# Mutating an antibody Fv against a PepSY domain protein

The target is a PepSY domain-containing protein from Paracoccaceae.

Target sequence: MRATLSAFVLAMACAGTAVADRAPTPEETARISVALEALGYKSWDEIELEDDDADGPYWEVDDARDADGVEWDLRLDVEDLTVIDVERD

Starting Fv, numbered sequentially along each chain: VH: EVKLVESEGGLVQPGSSMKFSCTASGFTFSRSIMAWVRQVPGKGLEWVANINSRGKYKDYLDSLKSRFIISRDNAKNILYLQMSSLKSEDTATYYCARIELNGPLYYWGQGTTLTVSS VL: DIVMTQSQKFMSTSVGDRVSVTCKASQNINQRLAWYQQKPGQSPKALIYSASNRVSGVPDRFTGSGSGTDFTLTINNVQSEDLAYFCQQYSITGQTFGGGTKLEIK

Here is the predicted structure of the unmutated complex.
Amino acid sequence: MRATLSAFVLAMACAGTAVADRAPTPEETARISVALEALGYKSWDEIELEDDDADGPYWEVDDARDADGVEWDLRLDVEDLTVIDVERD
Amino acid sequence: EVKLVESEGGLVQPGSSMKFSCTASGFTFSRSIMAWVRQVPGKGLEWVANINSRGKYKDYLDSLKSRFIISRDNAKNILYLQMSSLKSEDTATYYCARIELNGPLYYWGQGTTLTVSS
Amino acid sequence: DIVMTQSQKFMSTSVGDRVSVTCKASQNINQRLAWYQQKPGQSPKALIYSASNRVSGVPDRFTGSGSGTDFTLTINNVQSEDLAYFCQQYSITGQTFGGGTKLEIK
């Protein structure tokens, strides 16, 4: 019984150490939303934390829509939310 | 310290081709959106082209898009501008710059002058 | 495209004067506007971002104001090195510059 619980806790910790993609927390969403609105985006679809080991982690924002309705895919820096990449659909 | 250094300019005849390079240091070039901006003598500044950090998305001043190609080498930290079918109207000082979508252009190269003269 | 218009290409002034350089955007850009100074033989230098915020190290004699479509750079105590000023919008759809305003110092 005790060994099984300890093994489960260790396995969970190991399984949870390198999640490549996740949704933002509510606090992270609020920060990212403020940054996107300040840039002039009116709406966007999904936001995911991408843990790409080649480029380090960044926020991926899908289909951010500008004032003209043009959709952009964005990458934001995790720490300061600056736009590190932009691509048009 | 962020540093952007354009290659040496030149005097060329109309119809010629030329390629500028810009060597970047002091920042993560592969995570930066880059641009070329030019200044015609006695006139204002004009966007020439920009390129996203991965080099997949490029945007050009409409009048230039058939003749100018922006590219980058992220392994060498170099931004390029290939110019073909040059016209006298392309005479300008060309600047390498880092784009700040959240703010102004803080980082400019020293500029390099292209003169297109018959 | 968002067109930035600086209606005065040249302004005559004297050292110590107060001048206002204006800039108009063709559509609402909120506060996404920068001002630049350019001295002879140098690349442009950012003075103001977000319409009214001074870049670190810029003297307080430079003041930016405005929002939406109408913007002003006010320069107090004009100095002999104050030569050309450009506005710029920095939206995600592109970045465009005004045509510039050159101070002619007497």
């Amino acid at each position: 019984m005790r060994a099984t619980l300890s093994a489960f806790v260790l396995a969970m910790a190991c399984a949870g150490t390198a999640v490549a993609d996740r949704a933002p927390t509510p606090e992270e969403t609020a920060r990212i939303s403020v940054a996107l609105e300040a840039l002039g985006y009116k709406s966007w679809d999904e936001i995911e934390l991408e843990d790409d080991d080649a480029d380090g982690p960044y926020w991926e924002v899908d289909d951010a829509r500008d004032a003209d309705g043009v959709e952009w895919d964005l990458r934001l820096d995790v720490e300061d939310l600056t736009v590190i990449d932009v691509e048009r659909d | 310290e962020v540093k952007l250094v354009e290659s040496e300019g030149g005097l060329v005849q109309p119809g010629s081709s030329m390629k500028f390079s810009c060597t970047a240091s002091g920042f993560t070039f592969s995570r930066s959106i880059m641009a070329w901006v030019r200044q015609v003598p006695g006139k204002g500044l004009e966007w020439v082209a920009n390129i996203n950090s991965r080099g997949k998305y490029k945007d050009y001043l409409d009048s230039l898009k058939s003749r100018f190609i922006i590219s980058r080498d992220n392994a060498k930290n170099i931004l390029y501008l290939q110019m073909s079918s040059l016209k006298s109207e392309d005479t300008a000082t060309y600047y390498c710059a880092r784009i700040e979508l959240n703010g102004p252009l803080y980082y400019w190269g020293q500029g390099t002058t292209l003169t297109v003269s018959s | 495209d968002i067109v930035m218009t600086q209606s005065q290409k040249f302004m005559s002034t004297s050292v110590g004067d107060r001048v206002s350089v204006t800039c108009k955007a063709s559509q609402n850009i909120n506060q996404r506007l920068a001002w630049y100074q350019q001295k002879p033989g140098q690349s442009p230098k950012a003075l103001i971002y977000s319409a009214s915020n001074r870049v670190s190290g810029v003297p307080d004699r430079f003041t930016g104001s405005g929002s939406g479509t109408d913007f002003t750079l006010t320069i107090n105590n004009v100095q002999s090195e104050d030569l050309a000023y450009f506005c710029q919008q920095y939206s995600i759809t592109g970045q465009t510059f005004g045509g510039g305003t050159k101070l002619e110092i007497k």

All structures and binding effects here come from prediction rather than laboratory tests.

## Variant 1

Glycine in place of VH Asn52, with tyrosine in place of VL Arg32, produces much looser predicted binding. In the starting design, VH Asn52 hydrogen-bonds to target Asp85 and the Val86 backbone, while VL Arg32 grazes the target. The variant cannot be placed reliably, so the cause is unclear.

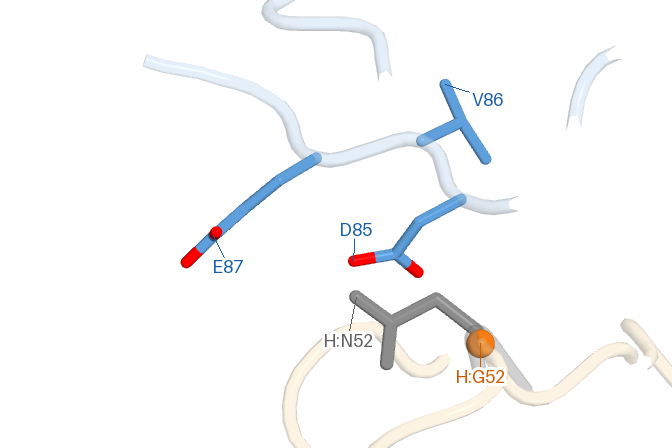
Glycine in place of VH Asn52 near target Asp85 and Val86, overlaid on the parent's pose (old side chain gray, new orange, target blue). Dashes in these pictures mark polar contacts in a single prediction; the description keeps to bonds found in a majority of the models.

## Variant 2

Modeling suggests that, with alanine in place of VH Asn52 and isoleucine in place of VL Thr93, the binder gains affinity. VH Ala52 gives up the asparagine's hydrogen bonds, so these appear dispensable, and VL Ile93 only brushes target Asp66. Nearby, VH Arg54 gains a backbone hydrogen bond to target Asp85, perhaps because the loop settles differently. This becomes the parent.

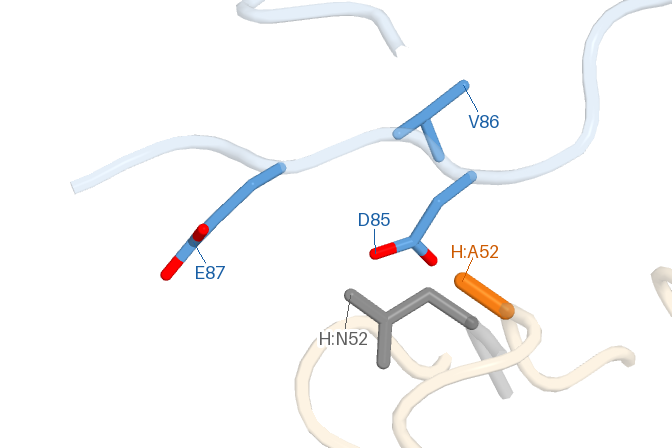
Alanine in place of VH Asn52, beside target Asp85 and Val86.

## Variant 3

Two changes are made: leucine in place of VH Ile33 and glutamine in place of VH Arg54. The predicted outcome is a steep decline, with no dependable pose. VH Ile33 packs on target Val83 and Ile84, where leucine's different branching may fit poorly. Neutral glutamine cannot reproduce VH Arg54's salt bridges to target Asp85 and Glu87.

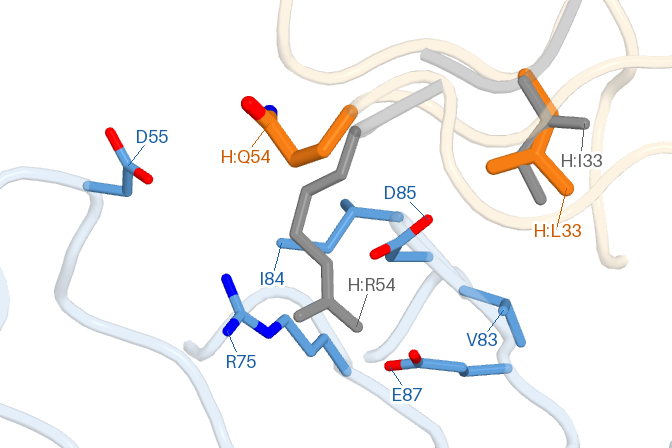
Leucine in place of VH Ile33 and glutamine in place of VH Arg54, overlaid on the parent's pose near target Ile84, Asp85 and Glu87.

## Variant 4

Tyrosine in place of VH Arg31, with phenylalanine in place of VL Ile92, is expected to weaken the complex greatly. VH Arg31 forms a salt bridge with target Asp77 and hydrogen-bonds to the Asp55 and Pro57 backbones. VL Ile92 rests against target Tyr41 and Trp72. No convincing pose emerges; lost charge or added bulk could be responsible.

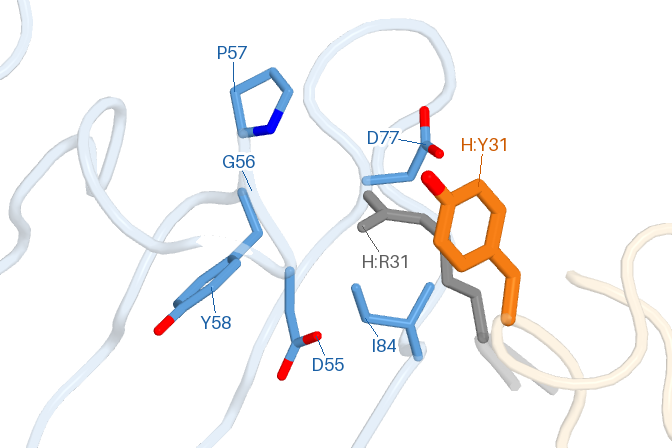
Tyrosine in place of VH Arg31, overlaid on the parent's pose near target Asp55, Pro57 and Asp77.

## Variant 5

Lysine in place of VH Ser53, with asparagine in place of VL Ile93, sharply reduces predicted affinity. VH Ser53 hydrogen-bonds to target Asp85 and the Ile84 backbone, whereas VL Ile93 makes little contact. The variant's pose is uncertain, but lysine probably overfills the serine's close fit.

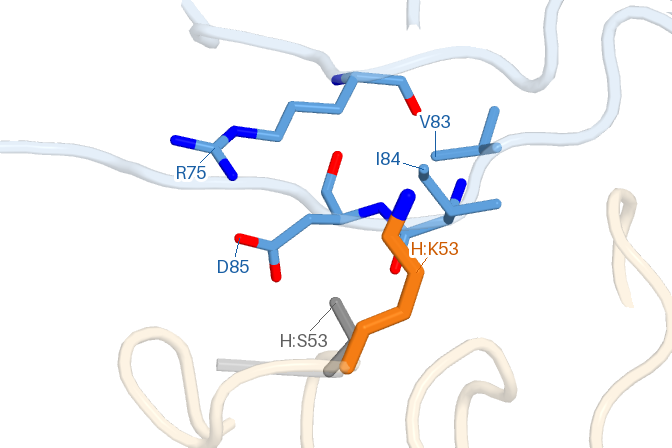
Lysine in place of VH Ser53, overlaid on the parent's pose near target Ile84 and Asp85.

## Variant 6

Tryptophan in place of VH Arg31, with phenylalanine in place of VH Ser53, gives far looser modeled binding and no trustworthy pose. Large rings replace both the partner of target Asp77 and the hydroxyl beside target Ile84 and Asp85. Either could disrupt this polar patch.

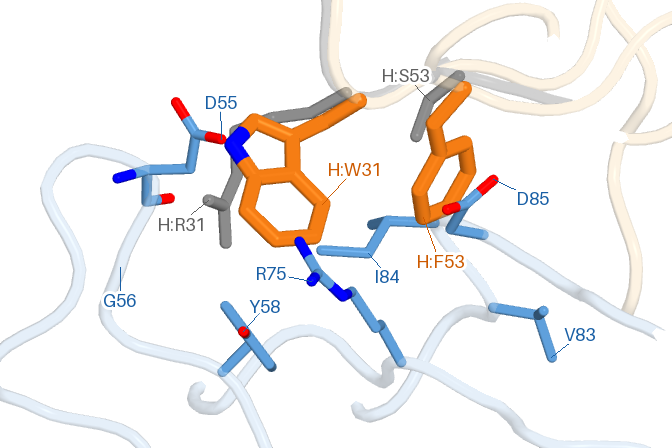
Tryptophan in place of VH Arg31 and phenylalanine in place of VH Ser53, overlaid on the parent's pose near target Asp55, Ile84 and Asp85.

## Variant 7

With isoleucine in place of VH Leu101 and leucine in place of VL Tyr90, modeling suggests the binder gains affinity. Either side chain at VH 101 packs on target Val83, and VL 90 has no lasting target contact. VH Asn102 gains a hydrogen bond to the target Leu39 backbone, hinting at a shift in CDR-H3, though VH Arg54 loses its backbone bond. Both mutations carry forward.

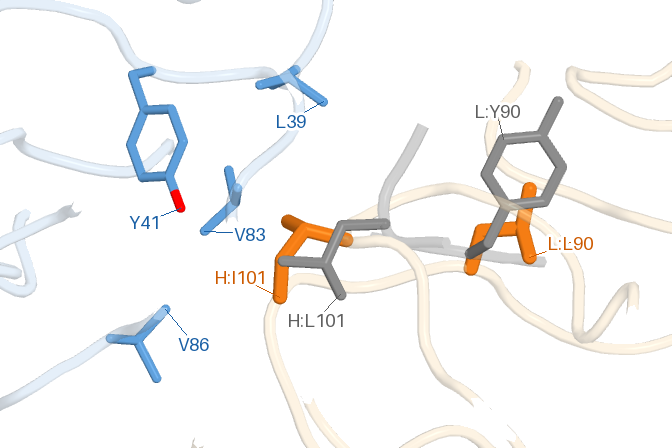
Isoleucine in place of VH Leu101 and leucine in place of VL Tyr90, with target Leu39, Tyr41 and Val83.

## Variant 8

The changes are glutamine in place of VH Ile33 and glutamate in place of VH Ser53. The predicted outcome is a large decline, with the pose unresolved. Glutamine puts a polar group where isoleucine packs on target Asp85 and Val86. Glutamate brings extra length and a negative charge that may repel target Asp85.

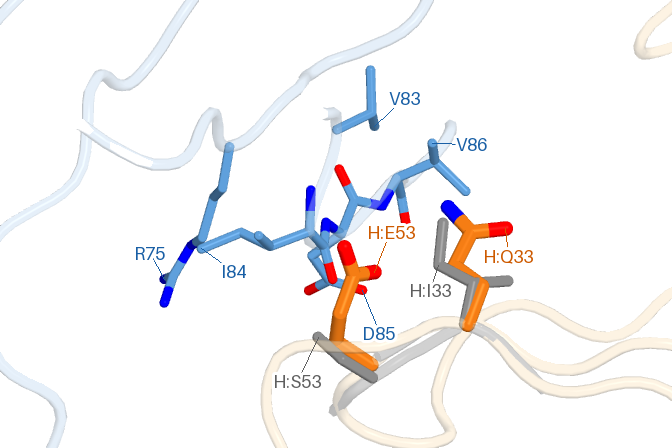
Glutamine in place of VH Ile33 and glutamate in place of VH Ser53, overlaid on the parent's pose near target Asp85 and Val86.

## Variant 9

Leucine in place of VH Ile101, with tyrosine in place of VL Arg32, is expected to weaken the complex. The restored leucine still packs on target Val83, and the tyrosine merely skims target Ala38, Leu39 and Gly40. These contacts do not explain the loss.

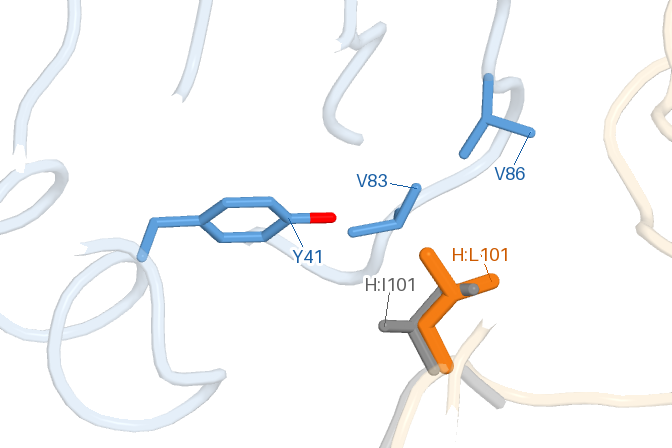
Leucine in place of VH Ile101, near target Val83.

## Variant 10

Lysine in place of VL Asn30, with tyrosine in place of VL Arg32, reduces predicted affinity. Neither original holds a steady contact in this parent, and the replacements only graze target Ala67 and Gly40, respectively. Tyrosine at VL 32 has now accompanied a loss with different partners, which makes it suspect.

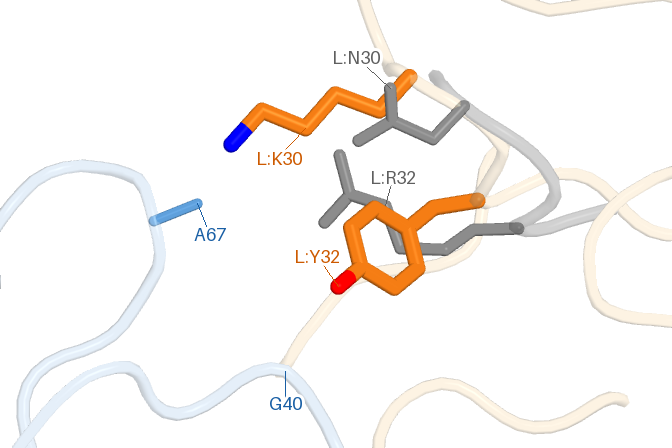
Lysine in place of VL Asn30 and tyrosine in place of VL Arg32, near target Ala67 and Gly40.

## Variant 11

Serine in place of VH Glu100, with lysine in place of VL Asn53, produces much tighter predicted binding. Neither position contacts the target steadily, before or after. Both mutations make the binder more positive, which plausibly suits this acidic target.

VH Lys56 now packs on target Glu87, VH Arg54 regains its backbone bond to target Asp85, and VH Asn102 trades its bond to the target Leu39 backbone for one to Leu81. This is the new parent.

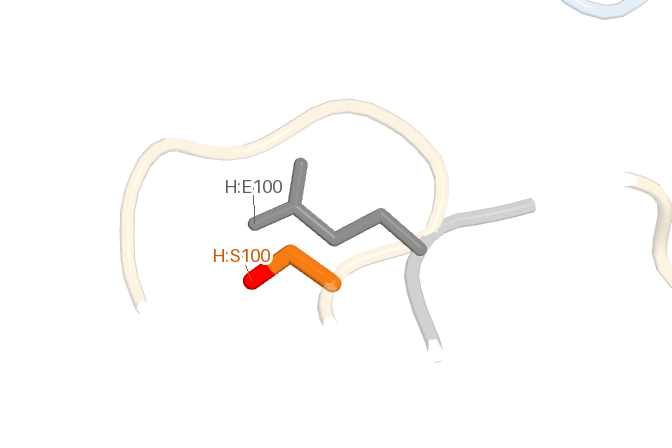
Serine in place of VH Glu100, with no target residue close enough to draw.

## Variant 12

Modeling suggests that, with threonine in place of VH Ser32 and arginine in place of VL Ile92, the binder loses much affinity. VH 32 only grazes target Ile84 either way. The arginine forms a salt bridge with target Asp66 but abandons isoleucine's packing on target Tyr41, Trp72 and Val86. That hydrophobic contact seems worth more than the new ion pair.

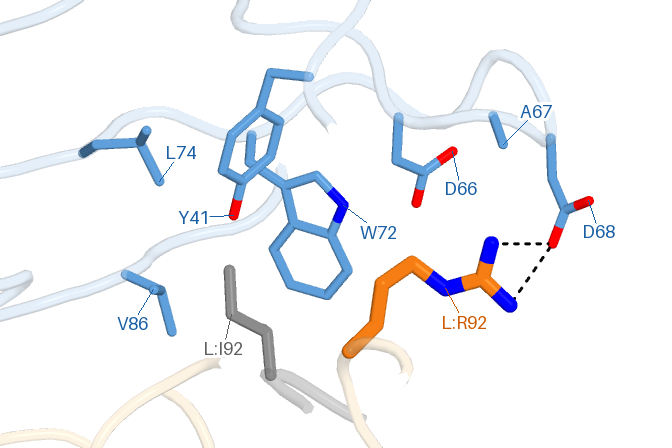
Arginine in place of VL Ile92, among target Tyr41, Asp66, Trp72 and Val86.

## Variant 13

The changes are serine in place of VH Thr28 and glycine in place of VL Asn30. The predicted outcome is essentially no change. VH 28 has no steady target contact, and glycine loses only glancing contacts with target Glu37, Ala38 and Gly40. Both positions look peripheral, and the parent stays.

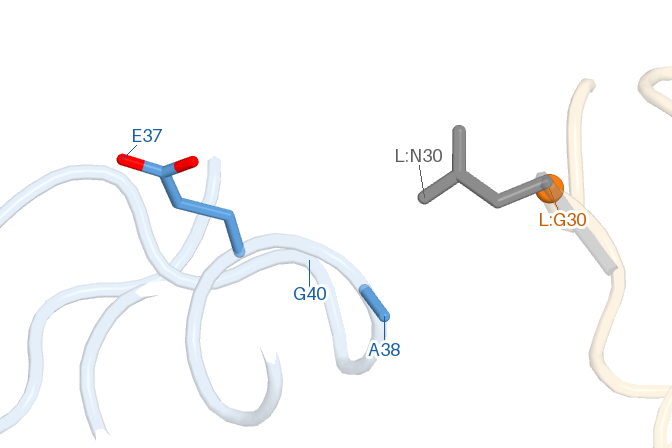
Glycine in place of VL Asn30, near target Glu37, Ala38 and Gly40.

## Variant 14

Methionine in place of VH Lys56, with arginine in place of VH Asn102, is expected to weaken the complex severely. Methionine removes a positive charge beside target Glu87. Arginine may be too long to mimic VH Asn102, which fits against target Leu39 and Thr82 while hydrogen-bonding to the Leu81 and Val83 backbones. No reliable pose is found.

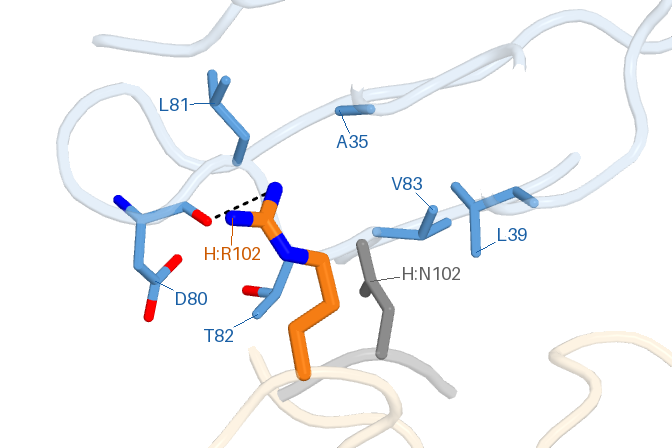
Arginine in place of VH Asn102, near target Leu39, Leu81, Thr82 and Val83.

## Variant 15

Glycine in place of VH Ser53, with lysine in place of VH Arg54, greatly reduces predicted affinity. Glycine keeps the backbone bond to target Asp85 but loses the bond to Ile84. Lysine pairs with target Asp53 instead of Asp85 and Glu87, and VH Arg31 also switches to target Asp53 from Asp77. Keeping the charge appears insufficient to preserve this network.

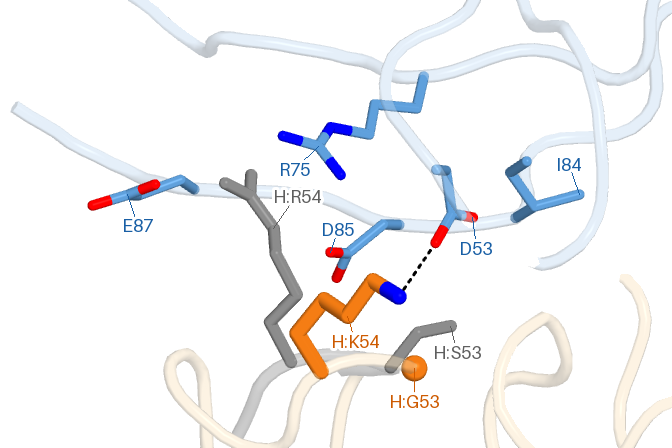
Glycine in place of VH Ser53 and lysine in place of VH Arg54, near target Asp53, Asp85 and Glu87.

## Variant 16

Glutamate in place of VH Pro104, with threonine in place of VL Ile93, produces looser predicted binding. Threonine still packs on target Trp72, while glutamate loses proline's light contact with target Asp80 and Thr82. VH Ile101 slips from target Val83 to Leu81, and VH Asn102 leaves target Leu39. Added negative charge or a looser CDR-H3 may be responsible.

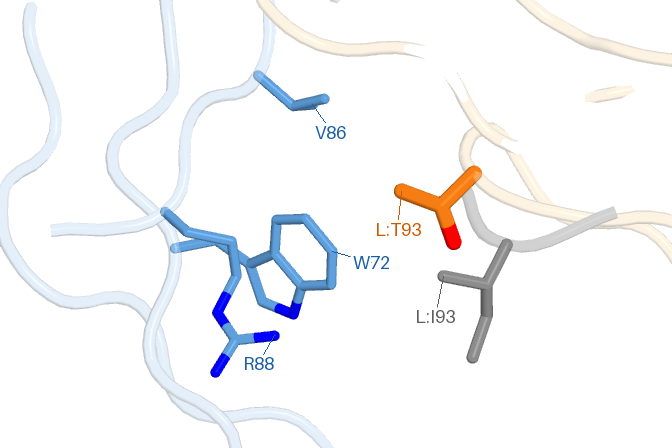
Threonine in place of VL Ile93, beside target Trp72.

## Variant 17

With histidine in place of VH Ser30 and serine in place of VL Asn30, modeling suggests the binder retains its affinity. Histidine keeps the hydrogen bond to target Asp55 and adds packing there, perhaps offset by VH Arg31 losing contacts with target Asp55 and Gly56. VL Ser30 just brushes target Ala38. Neither mutation is kept.

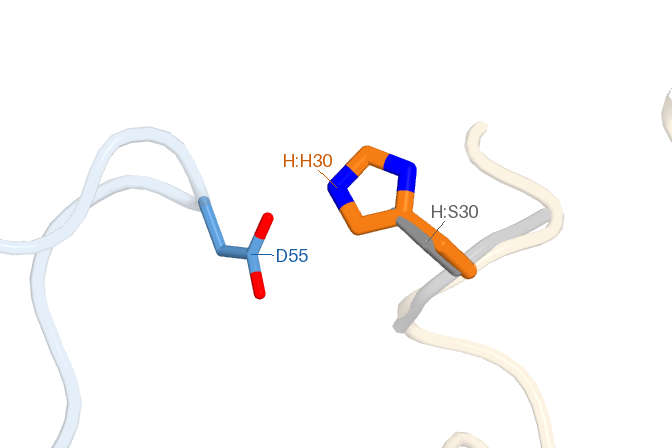
Histidine in place of VH Ser30, beside target Asp55.

## Variant 18

The changes are threonine in place of VH Ser53 and lysine in place of VL Arg32. The predicted outcome is a large decline, without a credible pose. Threonine keeps the hydroxyl, but its methyl may crowd target Ile84 and Asp85. Lysine may not reproduce the hydrogen bond and packing that VL Arg32 makes with target Leu39 in this parent.

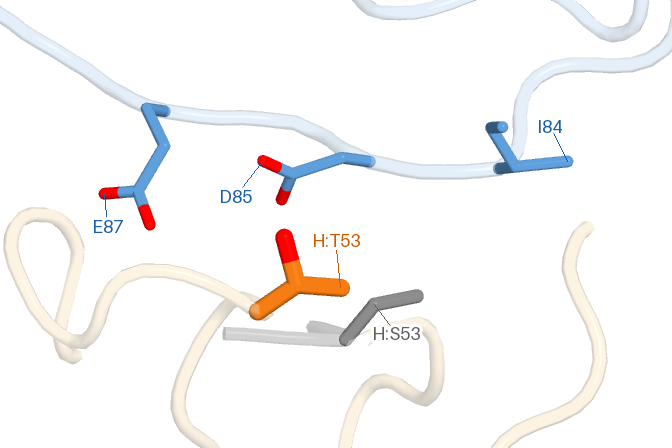
Threonine in place of VH Ser53, near target Ile84 and Asp85.

## What this target wants

Variant 11 is the best design, predicted to bind far better than the start. It carries VH Ala52, Ser100 and Ile101, and VL Lys53, Leu90 and Ile93.

Final sequence: VH: EVKLVESEGGLVQPGSSMKFSCTASGFTFSRSIMAWVRQVPGKGLEWVANIASRGKYKDYLDSLKSRFIISRDNAKNILYLQMSSLKSEDTATYYCARISINGPLYYWGQGTTLTVSS VL: DIVMTQSQKFMSTSVGDRVSVTCKASQNINQRLAWYQQKPGQSPKALIYSASKRVSGVPDRFTGSGSGTDFTLTINNVQSEDLAYFCQQLSIIGQTFGGGTKLEIK

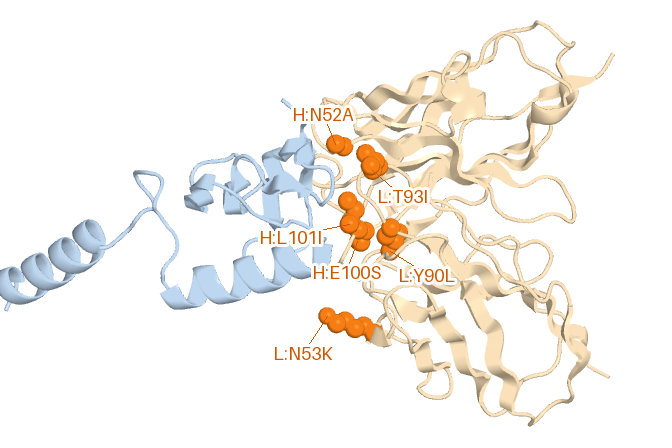
The final complex, with the target pale blue, the binder pale orange and mutated side chains as orange spheres.

Mutations came in pairs, so individual preferences are inferences. The predictions favor arginines at VH 31 and 54, facing target Asp77, Asp85 and Glu87, and serine at VH 53 against the target strand at Ile84 and Asp85. Alanine suits VH 52, and a compact asparagine at VH 102 reaches the target backbone.

They also favor isoleucines on the target's hydrophobic residues: VH 33 on Ile84, VH 101 on Val83, and VL 92 and 93 around Trp72. VH 28, VH 30 and VL 30 tolerate some change.

Extra positive charge looks helpful just outside the contacts, but not at the expense of packing or hydrogen bonds. The predictions argue against adding acidic residues, putting aromatics at VH 31 or VL 32, and replacing VH Ser53, even conservatively.